# Nanobody mutations against a Rieske domain-containing protein

The target is a Rieske domain-containing protein from a Candidatus Rokubacteria bacterium.

Target sequence: MEFVPIARLEEIPAGEARLFERHGVRALLTRVGDTVFALQARCPHRGCDWNGATLDGEILACPRCRFRYSARTGLNPLTTACHVNQSTAEYHYRNFPEGRAELYDVRVDAETVTVATAPRPFRKVVV

Starting nanobody, numbered sequentially along the chain: QVQLVESGGGLVQAGGSLRLSCAASGSDFSIFATGWYRQAPGKQRELVAVITDLGHTNYADSVEGRSTISSDNAKNTVYLQLSSLKPEDTAVYYCNAGVGFLSPGGGQAEYWGQGTQVTVSS

Predicted structure:
Amino acid sequence: MEFVPIARLEEIPAGEARLFERHGVRALLTRVGDTVFALQARCPHRGCDWNGATLDGEILACPRCRFRYSARTGLNPLTTACHVNQSTAEYHYRNFPEGRAELYDVRVDAETVTVATAPRPFRKVVV
Amino acid sequence: QVQLVESGGGLVQAGGSLRLSCAASGSDFSIFATGWYRQAPGKQRELVAVITDLGHTNYADSVEGRSTISSDNAKNTVYLQLSSLKPEDTAVYYCNAGVGFLSPGGGQAEYWGQGTQVTVSS
């Protein structure tokens, strides 16, 4: 899989997520502790600009539609608060495009952050 | 706060049909997905059907071809039409909704209805 440099580590904010665009790749980047996350450039819900989305732990909140997504998994945090194994929220966020943010693999080499040019594979939950 | 109220359950003979309704009430909320679940005695609760605020649907294999989930967004109501009912469809049917609150700083929550009994006699 091809990786391209997209940012220096020092440019990546903590506590919010910021859009970077380099070498033909656009990604929303953020940092939690020593881990850098890279997500699709637009909010998965209705495609709004979510540059500057805030973080609560690893959870991003879109500043426009208020939808929330884990920076680590791409899923809405309601999938972890469910009373049953496959609640509507978990099913929605795992199985429909608007329910999940695409993630990109990230590598940090010295102070250079590189991202994969294709998103991680996604699989629907079979009912 | 959001409340979900199911209705439309009851006793029906095998081969019959029922339409279940899930009505949502509250203020300053938007439903992003609604699901119908059922739980028969001695079994785990299982998903029956899901509809999203973008109109996407999916059905469990056990009811595909015999059920239709639909919504009336003006009434904040989701319907589950069940047809060709079998005794195996006997269960309590629950609706579940994932909700986003529209105010700045508003969160997300998941709500369940109280359930409605469906009994299919042979």

All structures and binding effects described here are computed, not measured.

Round 1. The nanobody changes L to F at position 54 in CDR2 and P to L at position 104 in CDR3. It is predicted to bind worse than the starting design, which remains the running best. L54 rested against target E98, while P104 made no lasting contact. The variant has no reliable pose, so the cause is uncertain.

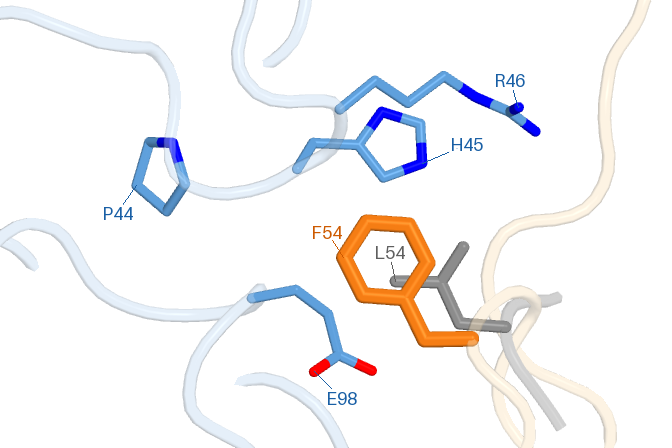
L to F at position 54 with target P44, H45, R46 and E98 (old side chain gray, new orange, target blue). Dashes in these pictures mark polar contacts in a single prediction; some don't hold up in repeat predictions, and the text doesn't count them.

Round 2. Mutating N to E at position 58 (CDR2) and A to G at position 109 (CDR3) is expected to reduce affinity. N58 hydrogen-bonded to target Y91 and lay against Y91 and F96; A109 only grazed target L78. A charge may suit that aromatic surface poorly, but the variant cannot be placed with confidence.

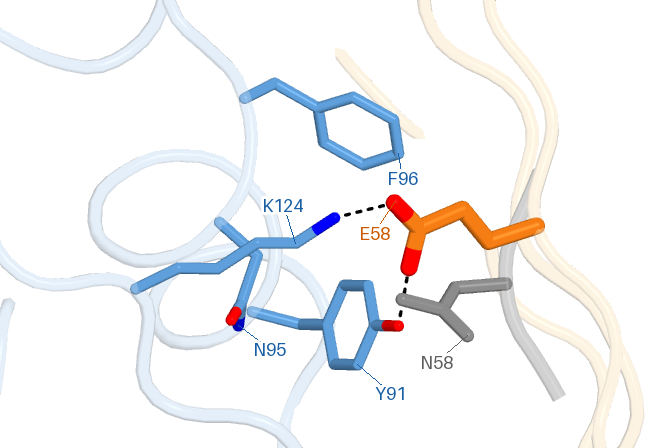
N to E at position 58, with target Y91, N95, F96 and K124.

Round 3. CDR2 takes D to V at position 53 and L to V at position 54, and the modelled interface deteriorates. D53 made a hydrogen bond to target H45 and a salt bridge to R46. Valine can form neither, a plausible cost, although the pose is uncertain and position 54 also shortens.

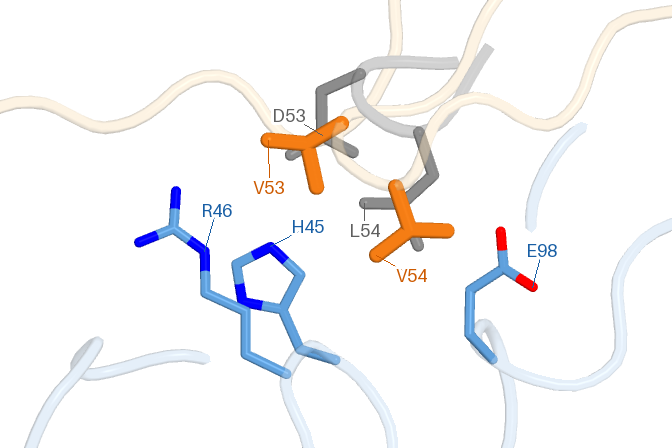
Valines at positions 53 and 54, with target H45, R46 and E98.

Round 4. With Y to R at position 59 (CDR2) and S to G at position 103 (CDR3), predicted binding is about the same, and neither is kept. Position 59 has no steady contact either way, and S103 merely brushed target R66. Losses elsewhere, including the hydrogen bond from nanobody Q108 to target N76, appear tolerated.

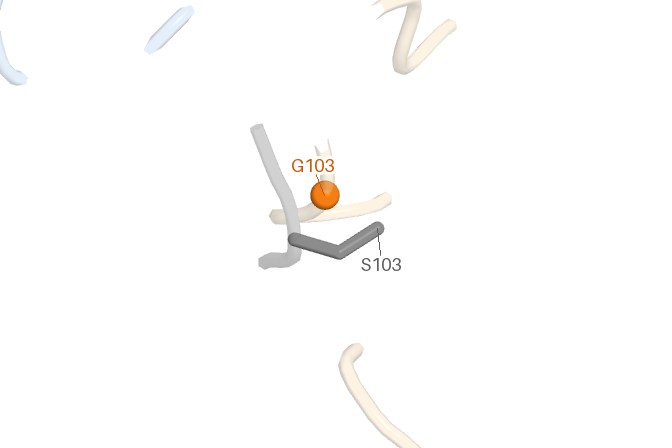
S to G at position 103, with no target residue close enough to draw.

Round 5. V to I at position 50 (CDR2) and Q to H at position 108 (CDR3) leave expected affinity essentially unchanged. Isoleucine keeps valine's packing on target Y91 and F96 and adds T88. Histidine trades glutamine's contacts with target R68, N76 and L78 for packing on F67 and a hydrogen bond to Y93. Gains and losses may cancel, and the running best stands.

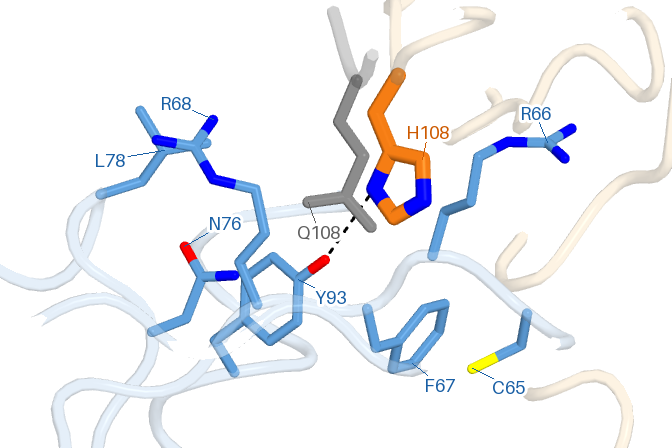
Q to H at position 108, with target residues including F67, R68, N76, L78 and Y93.

Round 6. T to W at position 52 (CDR2), with E to N at position 110 (CDR3), is predicted to diminish binding. T52 sat against target H92 and F96 and hydrogen-bonded to E98, while E110 hydrogen-bonded to target S87. Tryptophan may be too bulky here, though no dependable pose supports that inference.

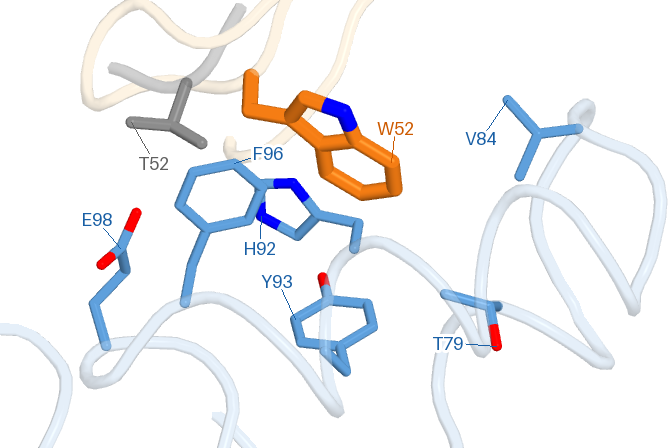
T to W at position 52, with target residues including H92, F96 and E98.

Round 7. The variant with L to Y at position 54 and S to T at position 103 is expected to be a weaker binder. Its placement is again unresolved. As in round 1, a ring replaces the leucine beside target E98, hinting at a poor fit for aromatics, but the accompanying mutation could contribute.

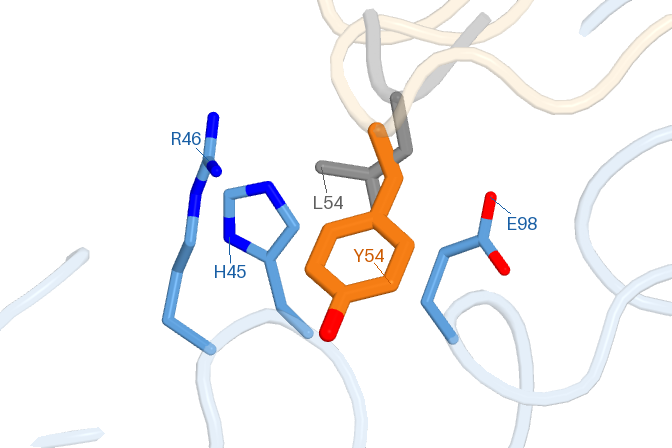
L to Y at position 54, with target H45, R46 and E98.

Round 8. After G to R at position 35 (CDR1) and L to D at position 54, the nanobody is predicted to bind worse. The G35 backbone hydrogen-bonded to target T88, a close approach that may leave no room for arginine. Aspartate could also repel target E98. Without a credible pose, both explanations are tentative.

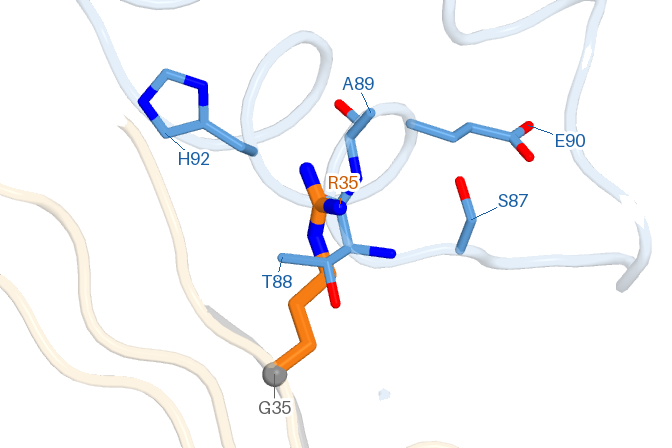
G to R at position 35, laid onto the earlier design's pose, with target S87, T88, A89, E90 and H92.

Round 9. D to L at position 53 and H to V at position 56, both in CDR2, are expected to reduce affinity. H56 lay on target F96 and hydrogen-bonded to E98. The hydrophobic replacements cannot reproduce that bond or the salt bridge from D53, which may explain the result, though the new contacts are unknown.

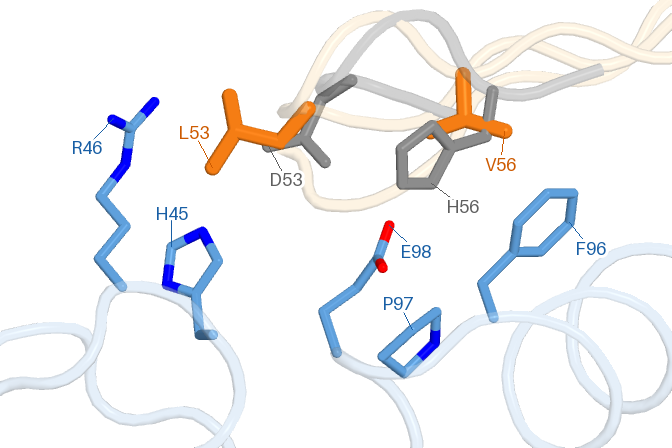
D to L at position 53 and H to V at position 56, with target H45, R46, F96, P97 and E98.

Round 10. F to S at position 32 (CDR1) and N to H at position 96 (CDR3) make little difference to predicted binding and are set aside. Of phenylalanine's partners, target F67, H92 and Y93, serine retains only F67. Histidine gives up asparagine's hydrogen bonds to target T88 and just brushes H92. The pose shifts, and new packing on target R66, P97 and E98 may compensate.

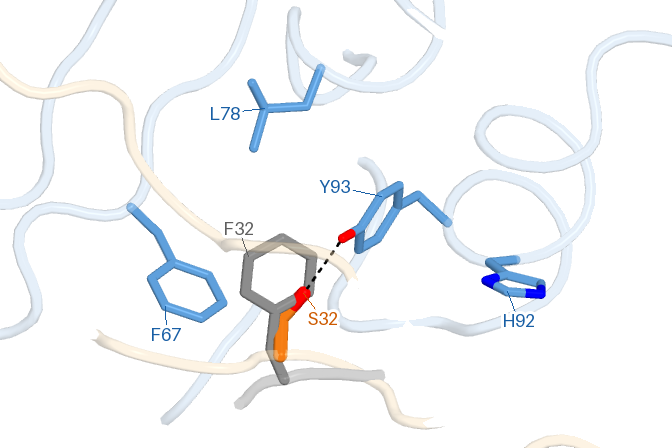
F to S at position 32, with target F67, L78, H92 and Y93.

Round 11. With G to A at position 35 and D to G at position 53, the modelled interface deteriorates. No trustworthy pose emerges. Even a methyl group might crowd target T88, and glycine removes the carboxylate that paired with target R46; the two effects cannot be separated.

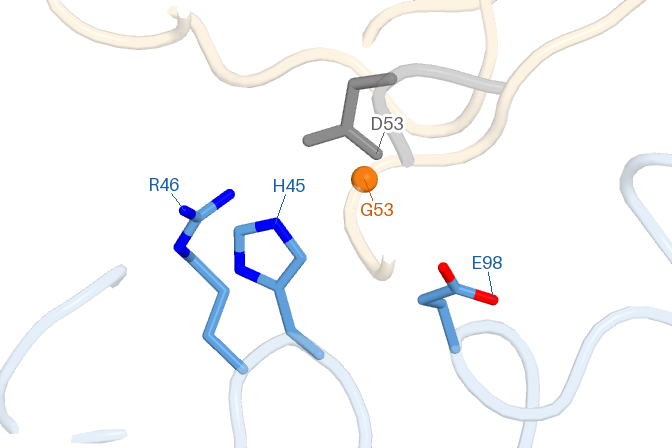
D to G at position 53, with target H45, R46 and E98.

Round 12. CDR2 receives N to T at position 58 and Y to F at position 59. Expected affinity holds level, so the starting design stays. Threonine preserves packing on target Y91 and F96 without the hydrogen bond to Y91, suggesting that bond is dispensable. Position 59 still lacks a steady partner.

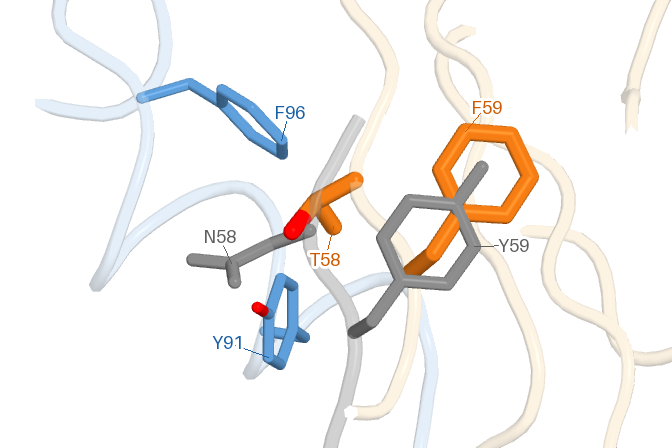
N to T at position 58 and Y to F at position 59, with target Y91 and F96.

Round 13. H to R at position 56 and F to G at position 101 (CDR3) are predicted to boost binding greatly, and this variant becomes the running best. Arginine turns histidine's hydrogen bond with target E98 into a salt bridge and extends the packing from F96 to P97 and E98. A long, positive side chain plausibly suits this acidic spot. Position 101 touches target R66 only lightly before and after, but glycine may free the loop, so neither mutation earns sole credit.

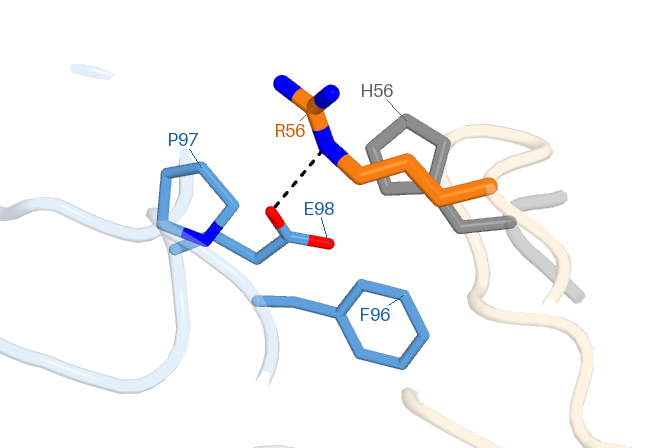
H to R at position 56, with target F96, P97 and E98.

Round 14. Adding A to I at position 33 (CDR1) and L to R at position 54 is expected to give a much weaker binder, and the pair is dropped. Isoleucine widens alanine's contact with target H92 to include T88 and F96. However, L54 packs on target R46 and E98 in the running best, whereas arginine only skims P44, H45 and E98. Lost packing and repulsion from R46 are possible causes.

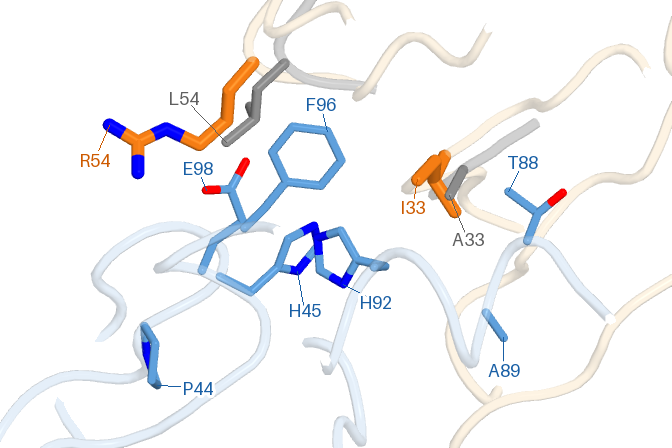
A to I at position 33 and L to R at position 54, with target residues including H45, T88, H92, F96 and E98.

Round 15. A to I at position 33, now with G to F at position 100 (CDR3), is expected to enhance affinity, and both join the running best. I33 again meets target T88, H92 and F96, while the G35 bond to T88 disappears. Where glycine had no stable contact, F100 lies against target H45, R66 and F67, probably adding buried surface. The nanobody backbone at positions 101, 103 and 108 also gains hydrogen bonds to target R68. Since I33 appears in both rounds, its partner mutation likely decides the difference from round 14; its own contribution is unknown.

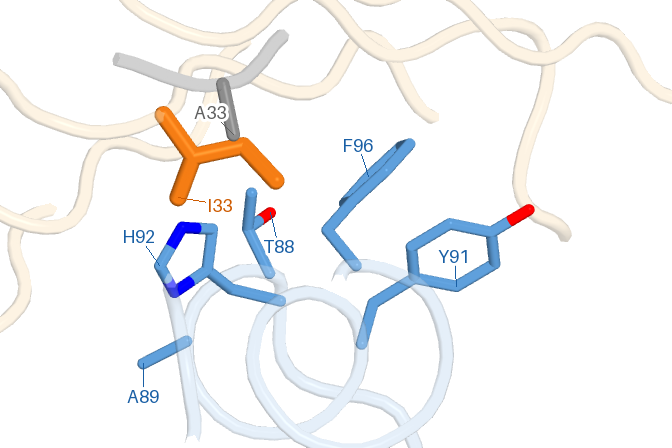
A to I at position 33, with target T88, A89, Y91, H92 and F96.

Round 16. L to T at position 54 and S to I at position 103 are predicted to diminish binding sharply and are discarded. Threonine hydrogen-bonds to target E98 but forfeits leucine's packing on R46 and E98. Backbone bonds from nanobody positions 103 and 108 to target R68 vanish too, perhaps because the branched isoleucine reshapes the loop.

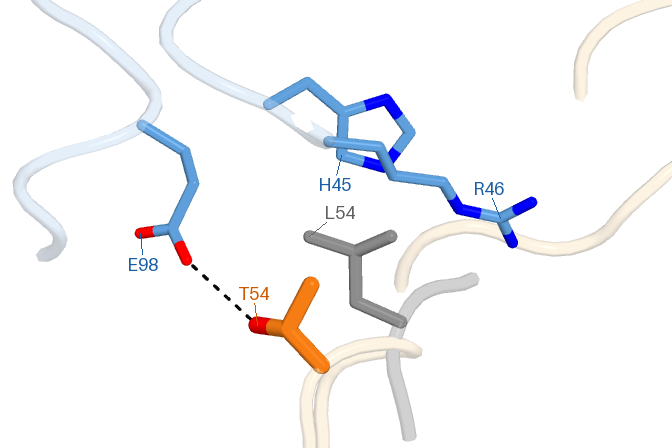
L to T at position 54, with target H45, R46 and E98.

The best design overall comes from round 15 and carries I33, R56, F100 and G101. It is predicted to bind far better than the start, with moderate confidence in the modelled interface.

Final sequence: QVQLVESGGGLVQAGGSLRLSCAASGSDFSIFITGWYRQAPGKQRELVAVITDLGRTNYADSVEGRSTISSDNAKNTVYLQLSSLKPEDTAVYYCNAGVFGLSPGGGQAEYWGQGTQVTVSS

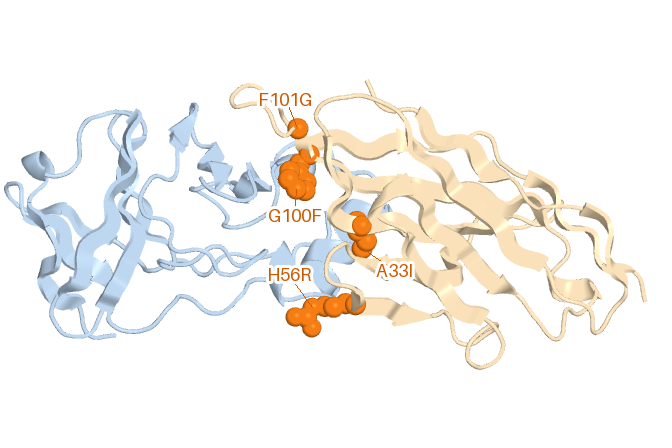
The final complex, with target pale blue, nanobody pale orange and side chains that differ from the start as orange spheres.

The predictions favor a CDR2 that complements the target's charges: aspartate at position 53 for H45 and R46, arginine at 56 for E98, and leucine at 54 against R46 and E98. Hydrophobic nanobody residues I33, L47 and V50 cover the target's helix around T88, Y91 and H92 and the adjoining F96, while nanobody Y37 and N96 hydrogen-bond to T88. In CDR3, the favored arrangement places an aromatic ring at 100 and glycine at 101, with backbone bonds to R68 on the target's strand.

The predictions disfavor replacing D53 or L54, enlarging G35, and introducing tryptophan at 52, glutamate at 58 or a branched residue at 103. Each of these was tried alongside another mutation, so they are cautions rather than isolated effects.